The binder covers a surface of IscA, a bacterial iron-sulfur cluster assembly protein, made up of one helix, several neighbouring strands and a glycine-rich turn. Leucine and phenylalanine side chains form a nonpolar patch there, bordered by polar and acidic groups. The binder is a helical miniprotein of 81 residues. All structures and changes in binding described here are computed, not measured at the bench.

Target sequence: MALALSEAAVKQVKELQQTQNLPSTVFLRMGVKGGGCSGLSYSLEFDSEIGPHDKEFEIDGIKVVVDKKSYLYLNGTTLDYVQQGLTGGFTFVNPQAKSSCGCGTSFSA

Starting binder sequence: SHNSLFMRLLMIRNFRKAVKKGMTPKEFSRQLRKDVKALKKKYPNVFKSPPDEYNLFKRLYKEFGGDDPKAFLKYMERKLQ

Predicted structure:
Amino acid sequence: MALALSEAAVKQVKELQQTQNLPSTVFLRMGVKGGGCSGLSYSLEFDSEIGPHDKEFEIDGIKVVVDKKSYLYLNGTTLDYVQQGLTGGFTFVNPQAKSSCGCGTSFSA
Amino acid sequence: SHNSLFMRLLMIRNFRKAVKKGMTPKEFSRQLRKDVKALKKKYPNVFKSPPDEYNLFKRLYKEFGGDDPKAFLKYMERKLQ
């Protein structure tokens, strides 16, 4: 019931870290912005500062940090990456994404 | 929404790969449009609007006003630094 990354997402994050020569002190920060069910959006950022209200994870060799408030929404989700030609997108997949509320998108949590 | 460092780096990485394959910014822009359209068709509940990096690329390409791949890559790196 923890936070996870798909194989596709891990590959993309590691490739980006390597090609941009990011320092080992830089980690992936995941967050949720906004309020209410339909008003939430996910965020991804490379960050290097950890605060007192952060939870830290090591997932398949990737250090991931999530603030405690964001973790309420992200716990039990998987970060995925869907590739299309020369582009793609990161999305959060919730096991309850079968619902009609659009769970698992960056536009609704 | 604000373009994060993560999204800026992702876009630069993708275009740099295209430049290595000999693509111009115009060619990459056309392919990117096709890719986004296909992505929205495949995953309509996930990608209701174009990805942020697609929108950023289009804006920078319009601003740059040229088609030299290496010059545009330098422009993007400077603007997104």

In the starting model, the binder's first helix lays F6, L9 and L10 on the patch formed by target L16, F46 and F90, while its R13 and K17 pair with target E15. Its second helix follows the target's turn from Q84 to G88. Each mutant is compared with the parent sequence, the best design at that point.

The first mutant, L9W/R13Y/E53I, is predicted to be harmless, with no real gain, so the parent sequence stays. Tryptophan keeps leucine's contacts with target Q20 and F46 and reaches L22. Tyrosine hydrogen-bonds to target E15, but both salt bridges to that residue disappear. Added packing may offset the lost charge pairing; binder position 53 makes little contact either way.

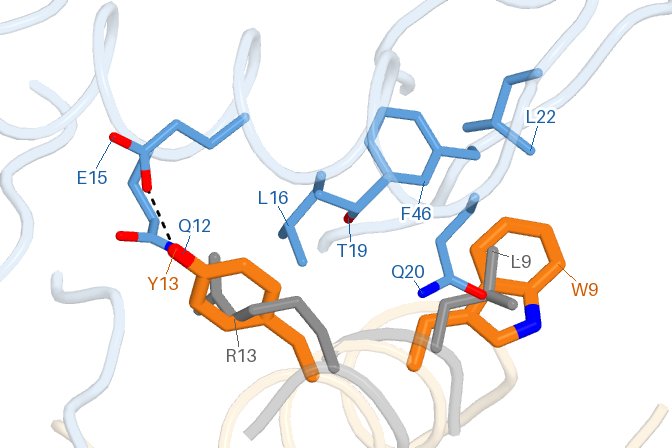
R13Y and L9W, with old side chains in gray, new ones in orange, and target residues including E15, L16, Q20 and F46 in blue. Each close-up shows one of several predicted models, with close polar atoms joined by dashes; a bond that most other predictions lack is treated as absent in the text.

L9F/D35Q is predicted to be neutral and is set aside. Phenylalanine touches the same target residues as leucine. In the second helix, glutamine hydrogen-bonds to the target backbone at V82 and Q84 instead of L86, and the binder shifts, giving up packing on target L86 while gaining polar contacts with D80.

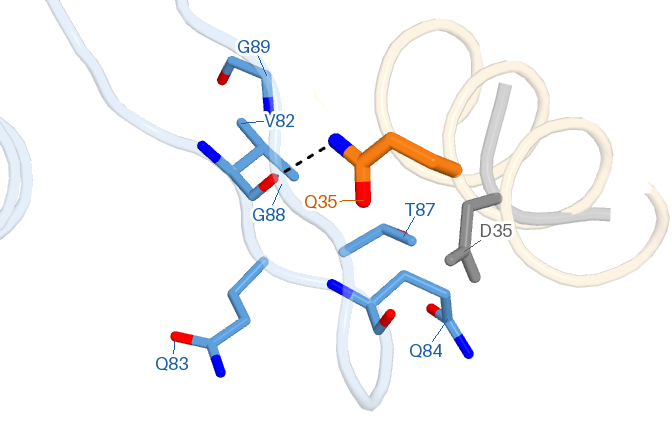
D35Q near target V82, Q84 and G88, with the old binder laid onto the new pose.

The single replacement L9K is predicted to be harmful. The complex is not modelled reliably enough to read its contacts, but a charged amine is probably a poor substitute for leucine against the ring of target F46.

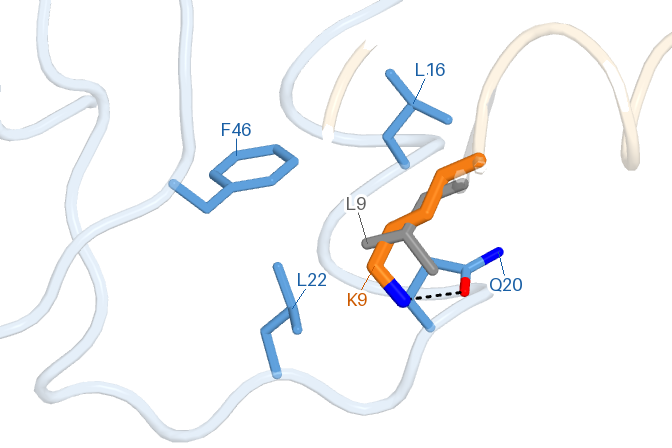
L9K beside target L16, Q20, L22 and F46.

For L10A/R13V/Y43R, the predicted effect is harmful, and the binder's placement becomes uncertain. In the parent sequence, L10 rests on target L16 and F90, R13 bonds to target Q12 and E15, and Y43 touches target V82. Disturbing any of these could account for the decline.

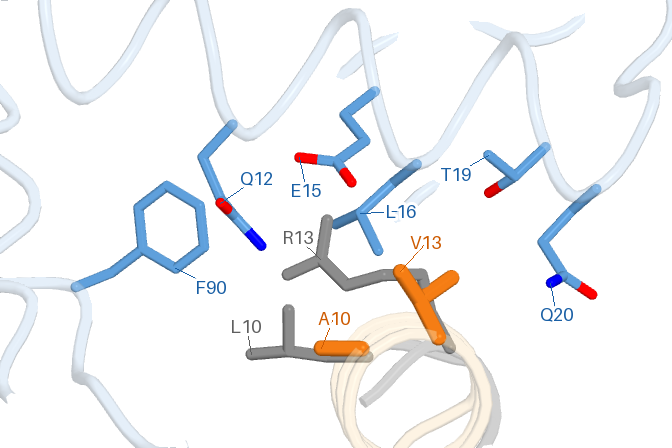
R13V and L10A with target Q12, E15, L16 and F90.

F6K/L39T/V46Y is predicted to be very harmful and yields no dependable arrangement of the chains. Binder F6 normally sits among target L16, L28, L44, F46 and F90, where burying a charge should be costly. Lysine is therefore a likely cause, though the other replacements also alter interface residues, facing target Q84 and T91.

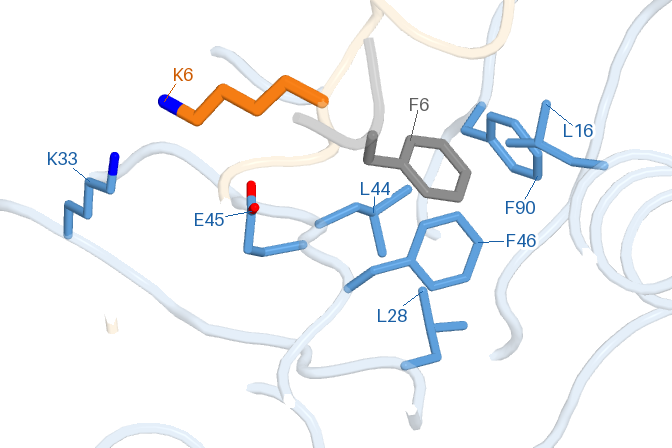
F6K among target L28, L44, F46 and F90, with the mutant laid onto the earlier design's pose.

The prediction for F28I/D35S/S49K is that it is harmful. Binder F28 and D35 both engage target L86 in the parent sequence, while S49 only grazes target F107. Smaller side chains may hold the turn less well, but there is no trustworthy model of the complex to confirm this.

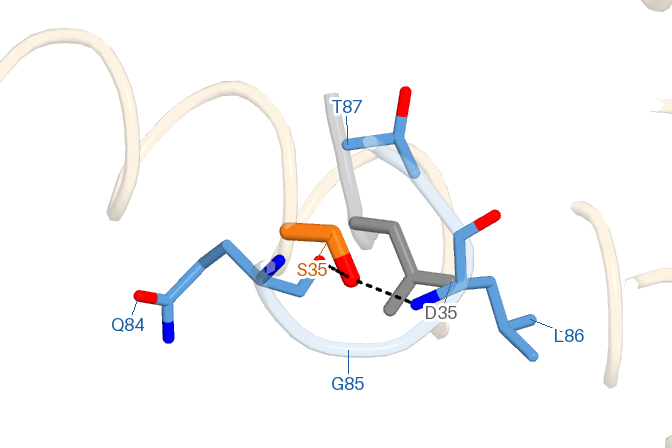
D35S beside target Q84, G85, L86 and T87.

F6M/P50A is predicted to be very helpful and becomes the parent sequence. Methionine, nonpolar but more flexible than phenylalanine, stays on target L44, F46 and F90, and its backbone hydrogen-bonds to target E45. The binder shifts, and its N14 and E53 gain hydrogen bonds to target L86 and T87, respectively. Position 50 makes no lasting contact, although removing proline may relax the third helix. Either replacement could be responsible.

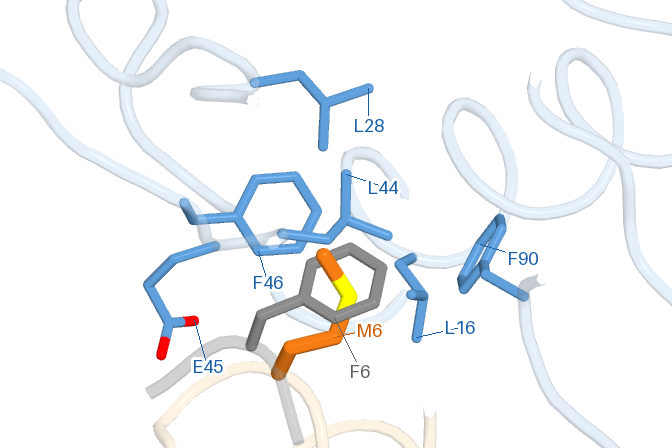
F6M with target L44, E45, F46 and F90.

K17R is predicted to be harmless but brings no advantage and is not kept. Arginine preserves the salt bridge to target E15, suggesting that either positive side chain serves at this point on the first helix.

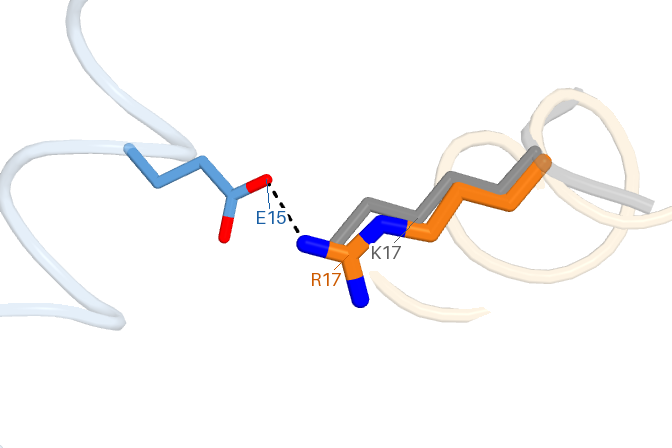
K17R opposite target E15.

Together, the replacements L32F/D35N are predicted to be harmful. Phenylalanine lies against target T87 as leucine does. Asparagine, however, bonds to target Q84 and T87 in place of the L86 backbone, and the binder moves, losing the bond from its E53 to target T87. The rearranged grip on the turn may be at fault, but neither replacement is tested alone.

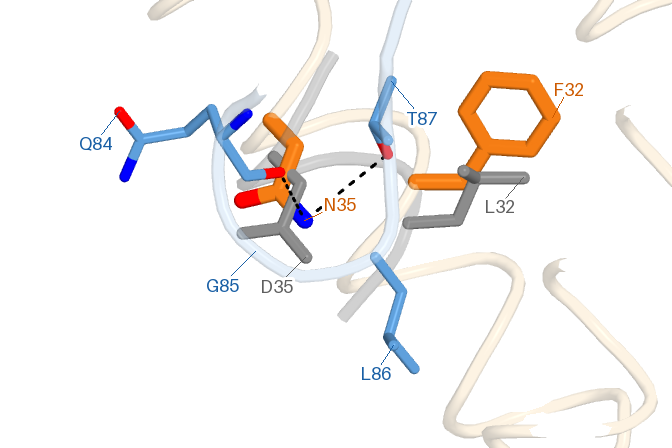
D35N and L32F along target Q84, G85, L86 and T87.

M7L/L10K/N45F is predicted to be helpful, and all three replacements pass into the parent sequence. Binder position 10 trades packing on target L16 and F90 for a hydrogen bond to the G88 backbone, so this lysine has a polar partner for its amine. Position 7 has no persistent contact before or after, and F45 only brushes target G104 to S106, losing asparagine's backbone bond to T91. The gain cannot be assigned to one replacement.

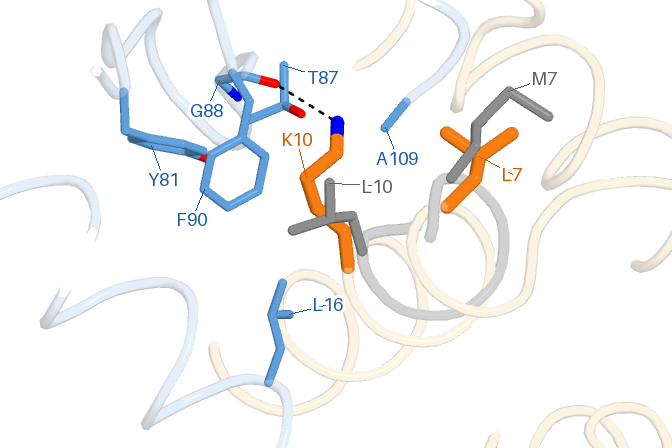
L10K and M7L with target L16, T87, G88 and F90.

L9M/K17M is predicted to be very harmful. Methionine at binder position 9 keeps most of leucine's contacts, apart from target T19, while methionine at 17 gives up the salt bridge to target E15. Lost charge pairing may contribute, yet the first mutant loses that bridge without a net penalty, so the contacts do not fully explain so large a drop.

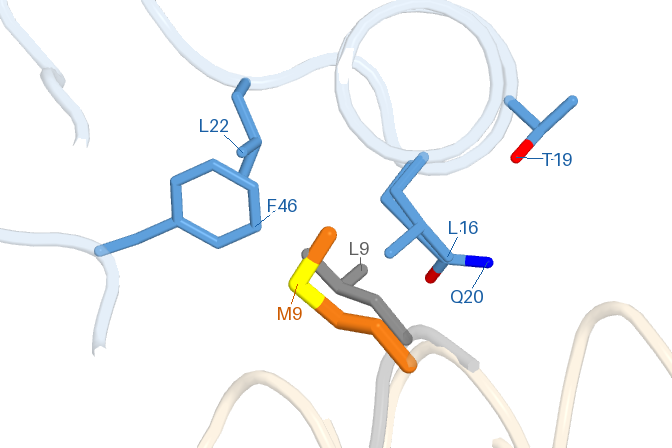
L9M beside target L16, T19, Q20, L22 and F46.

On its own, D35E is predicted to be very harmful. Glutamate retains the charge, the packing on target Q84 and G85, and the hydrogen bond to the L86 backbone. The contacts thus offer little explanation, though the extra methylene group may strain a close fit against the turn.

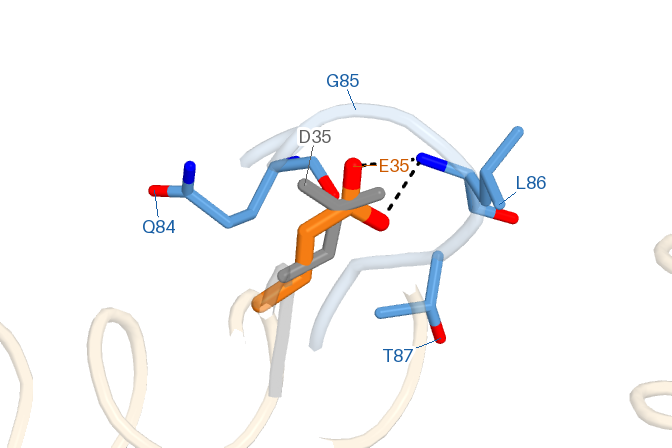
D35E at target Q84, G85, L86 and T87.

P51A, in the third helix, is predicted to be helpful and is carried forward. Proline scarcely reaches target S108 and alanine has no stable partner, so the benefit is presumably indirect, perhaps through alanine's preference for a helical backbone. Elsewhere, binder S4, L5 and R16 gain contacts with target E45, L22 and T19, respectively, while binder F47 leaves the interface.

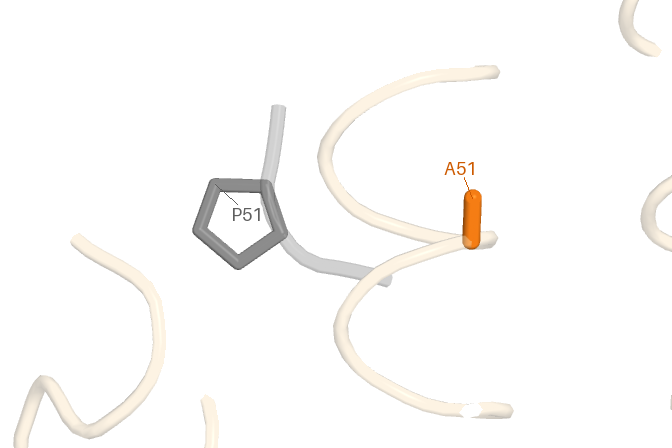
P51A, with the old binder laid onto the new pose and no target residue near enough to draw.

The mutant L9S/R16S/F47L is predicted to be harmful. S9 forms hydrogen bonds to target L16 and Q20 but no longer covers T19, L22 or F46, and binder S16 loses arginine's bond to the target T19 backbone. L47 gains packing on target Y42, L44, F90 and F92, which apparently does not make up for the losses along the first helix.

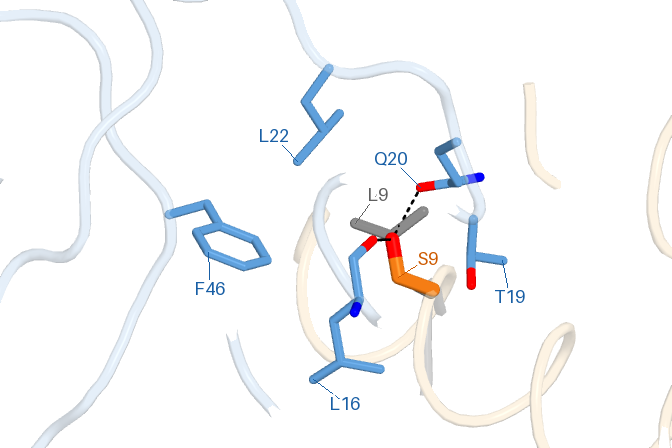
L9S with target L16, T19, Q20, L22 and F46.

F47Y is predicted to be neutral, leaving the parent sequence unchanged. Neither ring holds a contact with the target, so the added hydroxyl probably has little to gain or disturb.

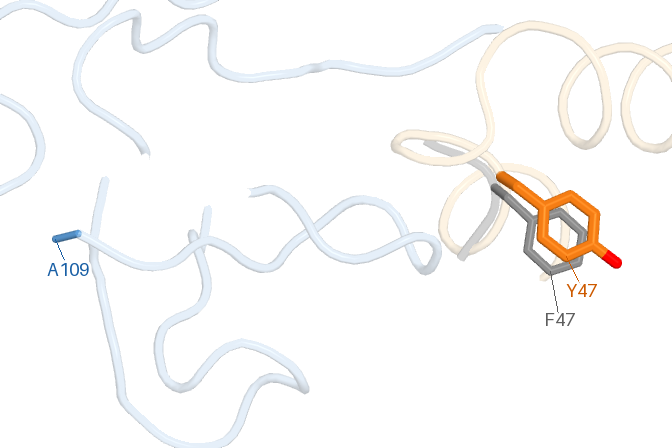
F47Y and target A109.

With D35L, the predicted effect is very harmful. Leucine still lies against target Q84 and G85, but its side chain cannot hydrogen-bond to the L86 backbone. Considered alongside D35E, this suggests that the turn needs both a polar partner and a suitable geometry.

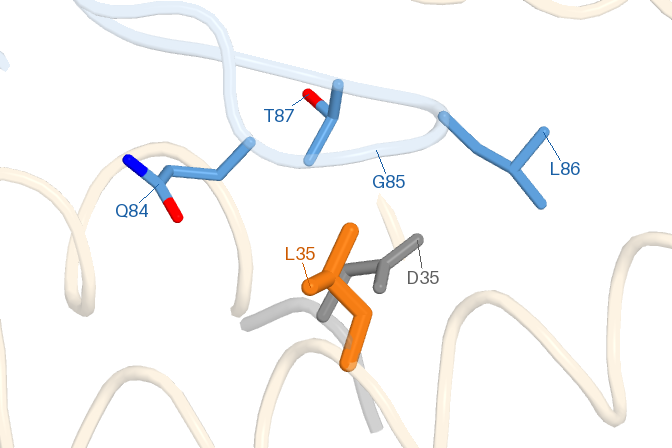
D35L next to target Q84, G85, L86 and T87.

F28Y is predicted to be harmless, without improving on the parent sequence, and is not adopted. Both aromatic rings rest on target L86, which likely explains the tolerance at this second-helix position.

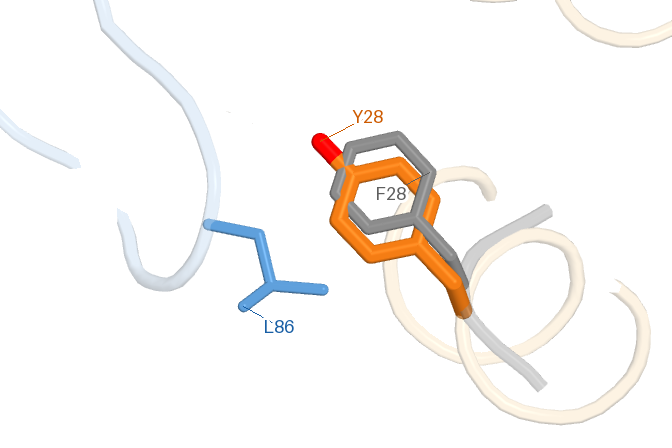
F28Y beside target L86.

The best design overall carries F6M/M7L/L10K/N45F/P50A/P51A. Its interface is confidently modelled, and its predicted binding is far better than that of the starting design.

Final binder sequence: SHNSLMLRLKMIRNFRKAVKKGMTPKEFSRQLRKDVKALKKKYPFVFKSAADEYNLFKRLYKEFGGDDPKAFLKYMERKLQ

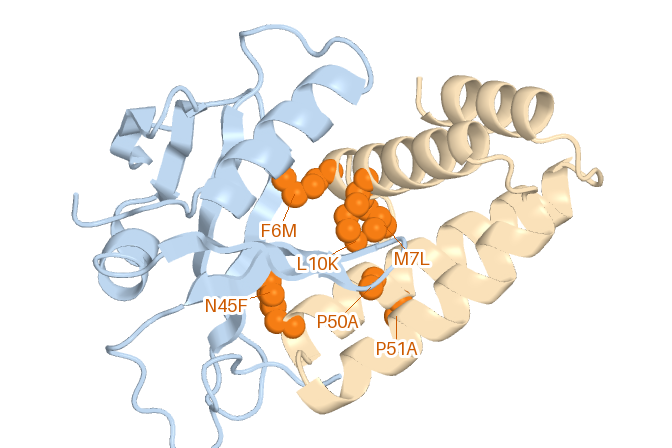
The whole final complex, with the target in pale blue, the binder in pale orange and side chains that differ from the start as orange spheres.

Against this target, the predictions favor a binder that covers the nonpolar patch and also holds the turn. On the first helix, positions 6 and 9 call for nonpolar side chains against target F46 and its neighbours: methionine at 6 and leucine at 9, where aromatic rings also appear tolerated. Lysine suits position 10, within reach of target T87 and G88, and positive residues at 13 and 17 complement target E15. On the second helix, the favored arrangement is an aromatic ring at 28 against target L86 and aspartate at 35 bonded to that residue's backbone. In the third helix, alanine is preferred to proline at 51, and possibly at 50.

The predictions argue against lysine at binder position 9 and against glutamate or leucine at 35, where glutamine is the only alternative tried that breaks even, in a double mutant with a shifted pose. With less certainty, because other replacements accompany them, they also discourage lysine at 6, serine or methionine at 9, serine or asparagine at 35, and removal of the positive charge at 17.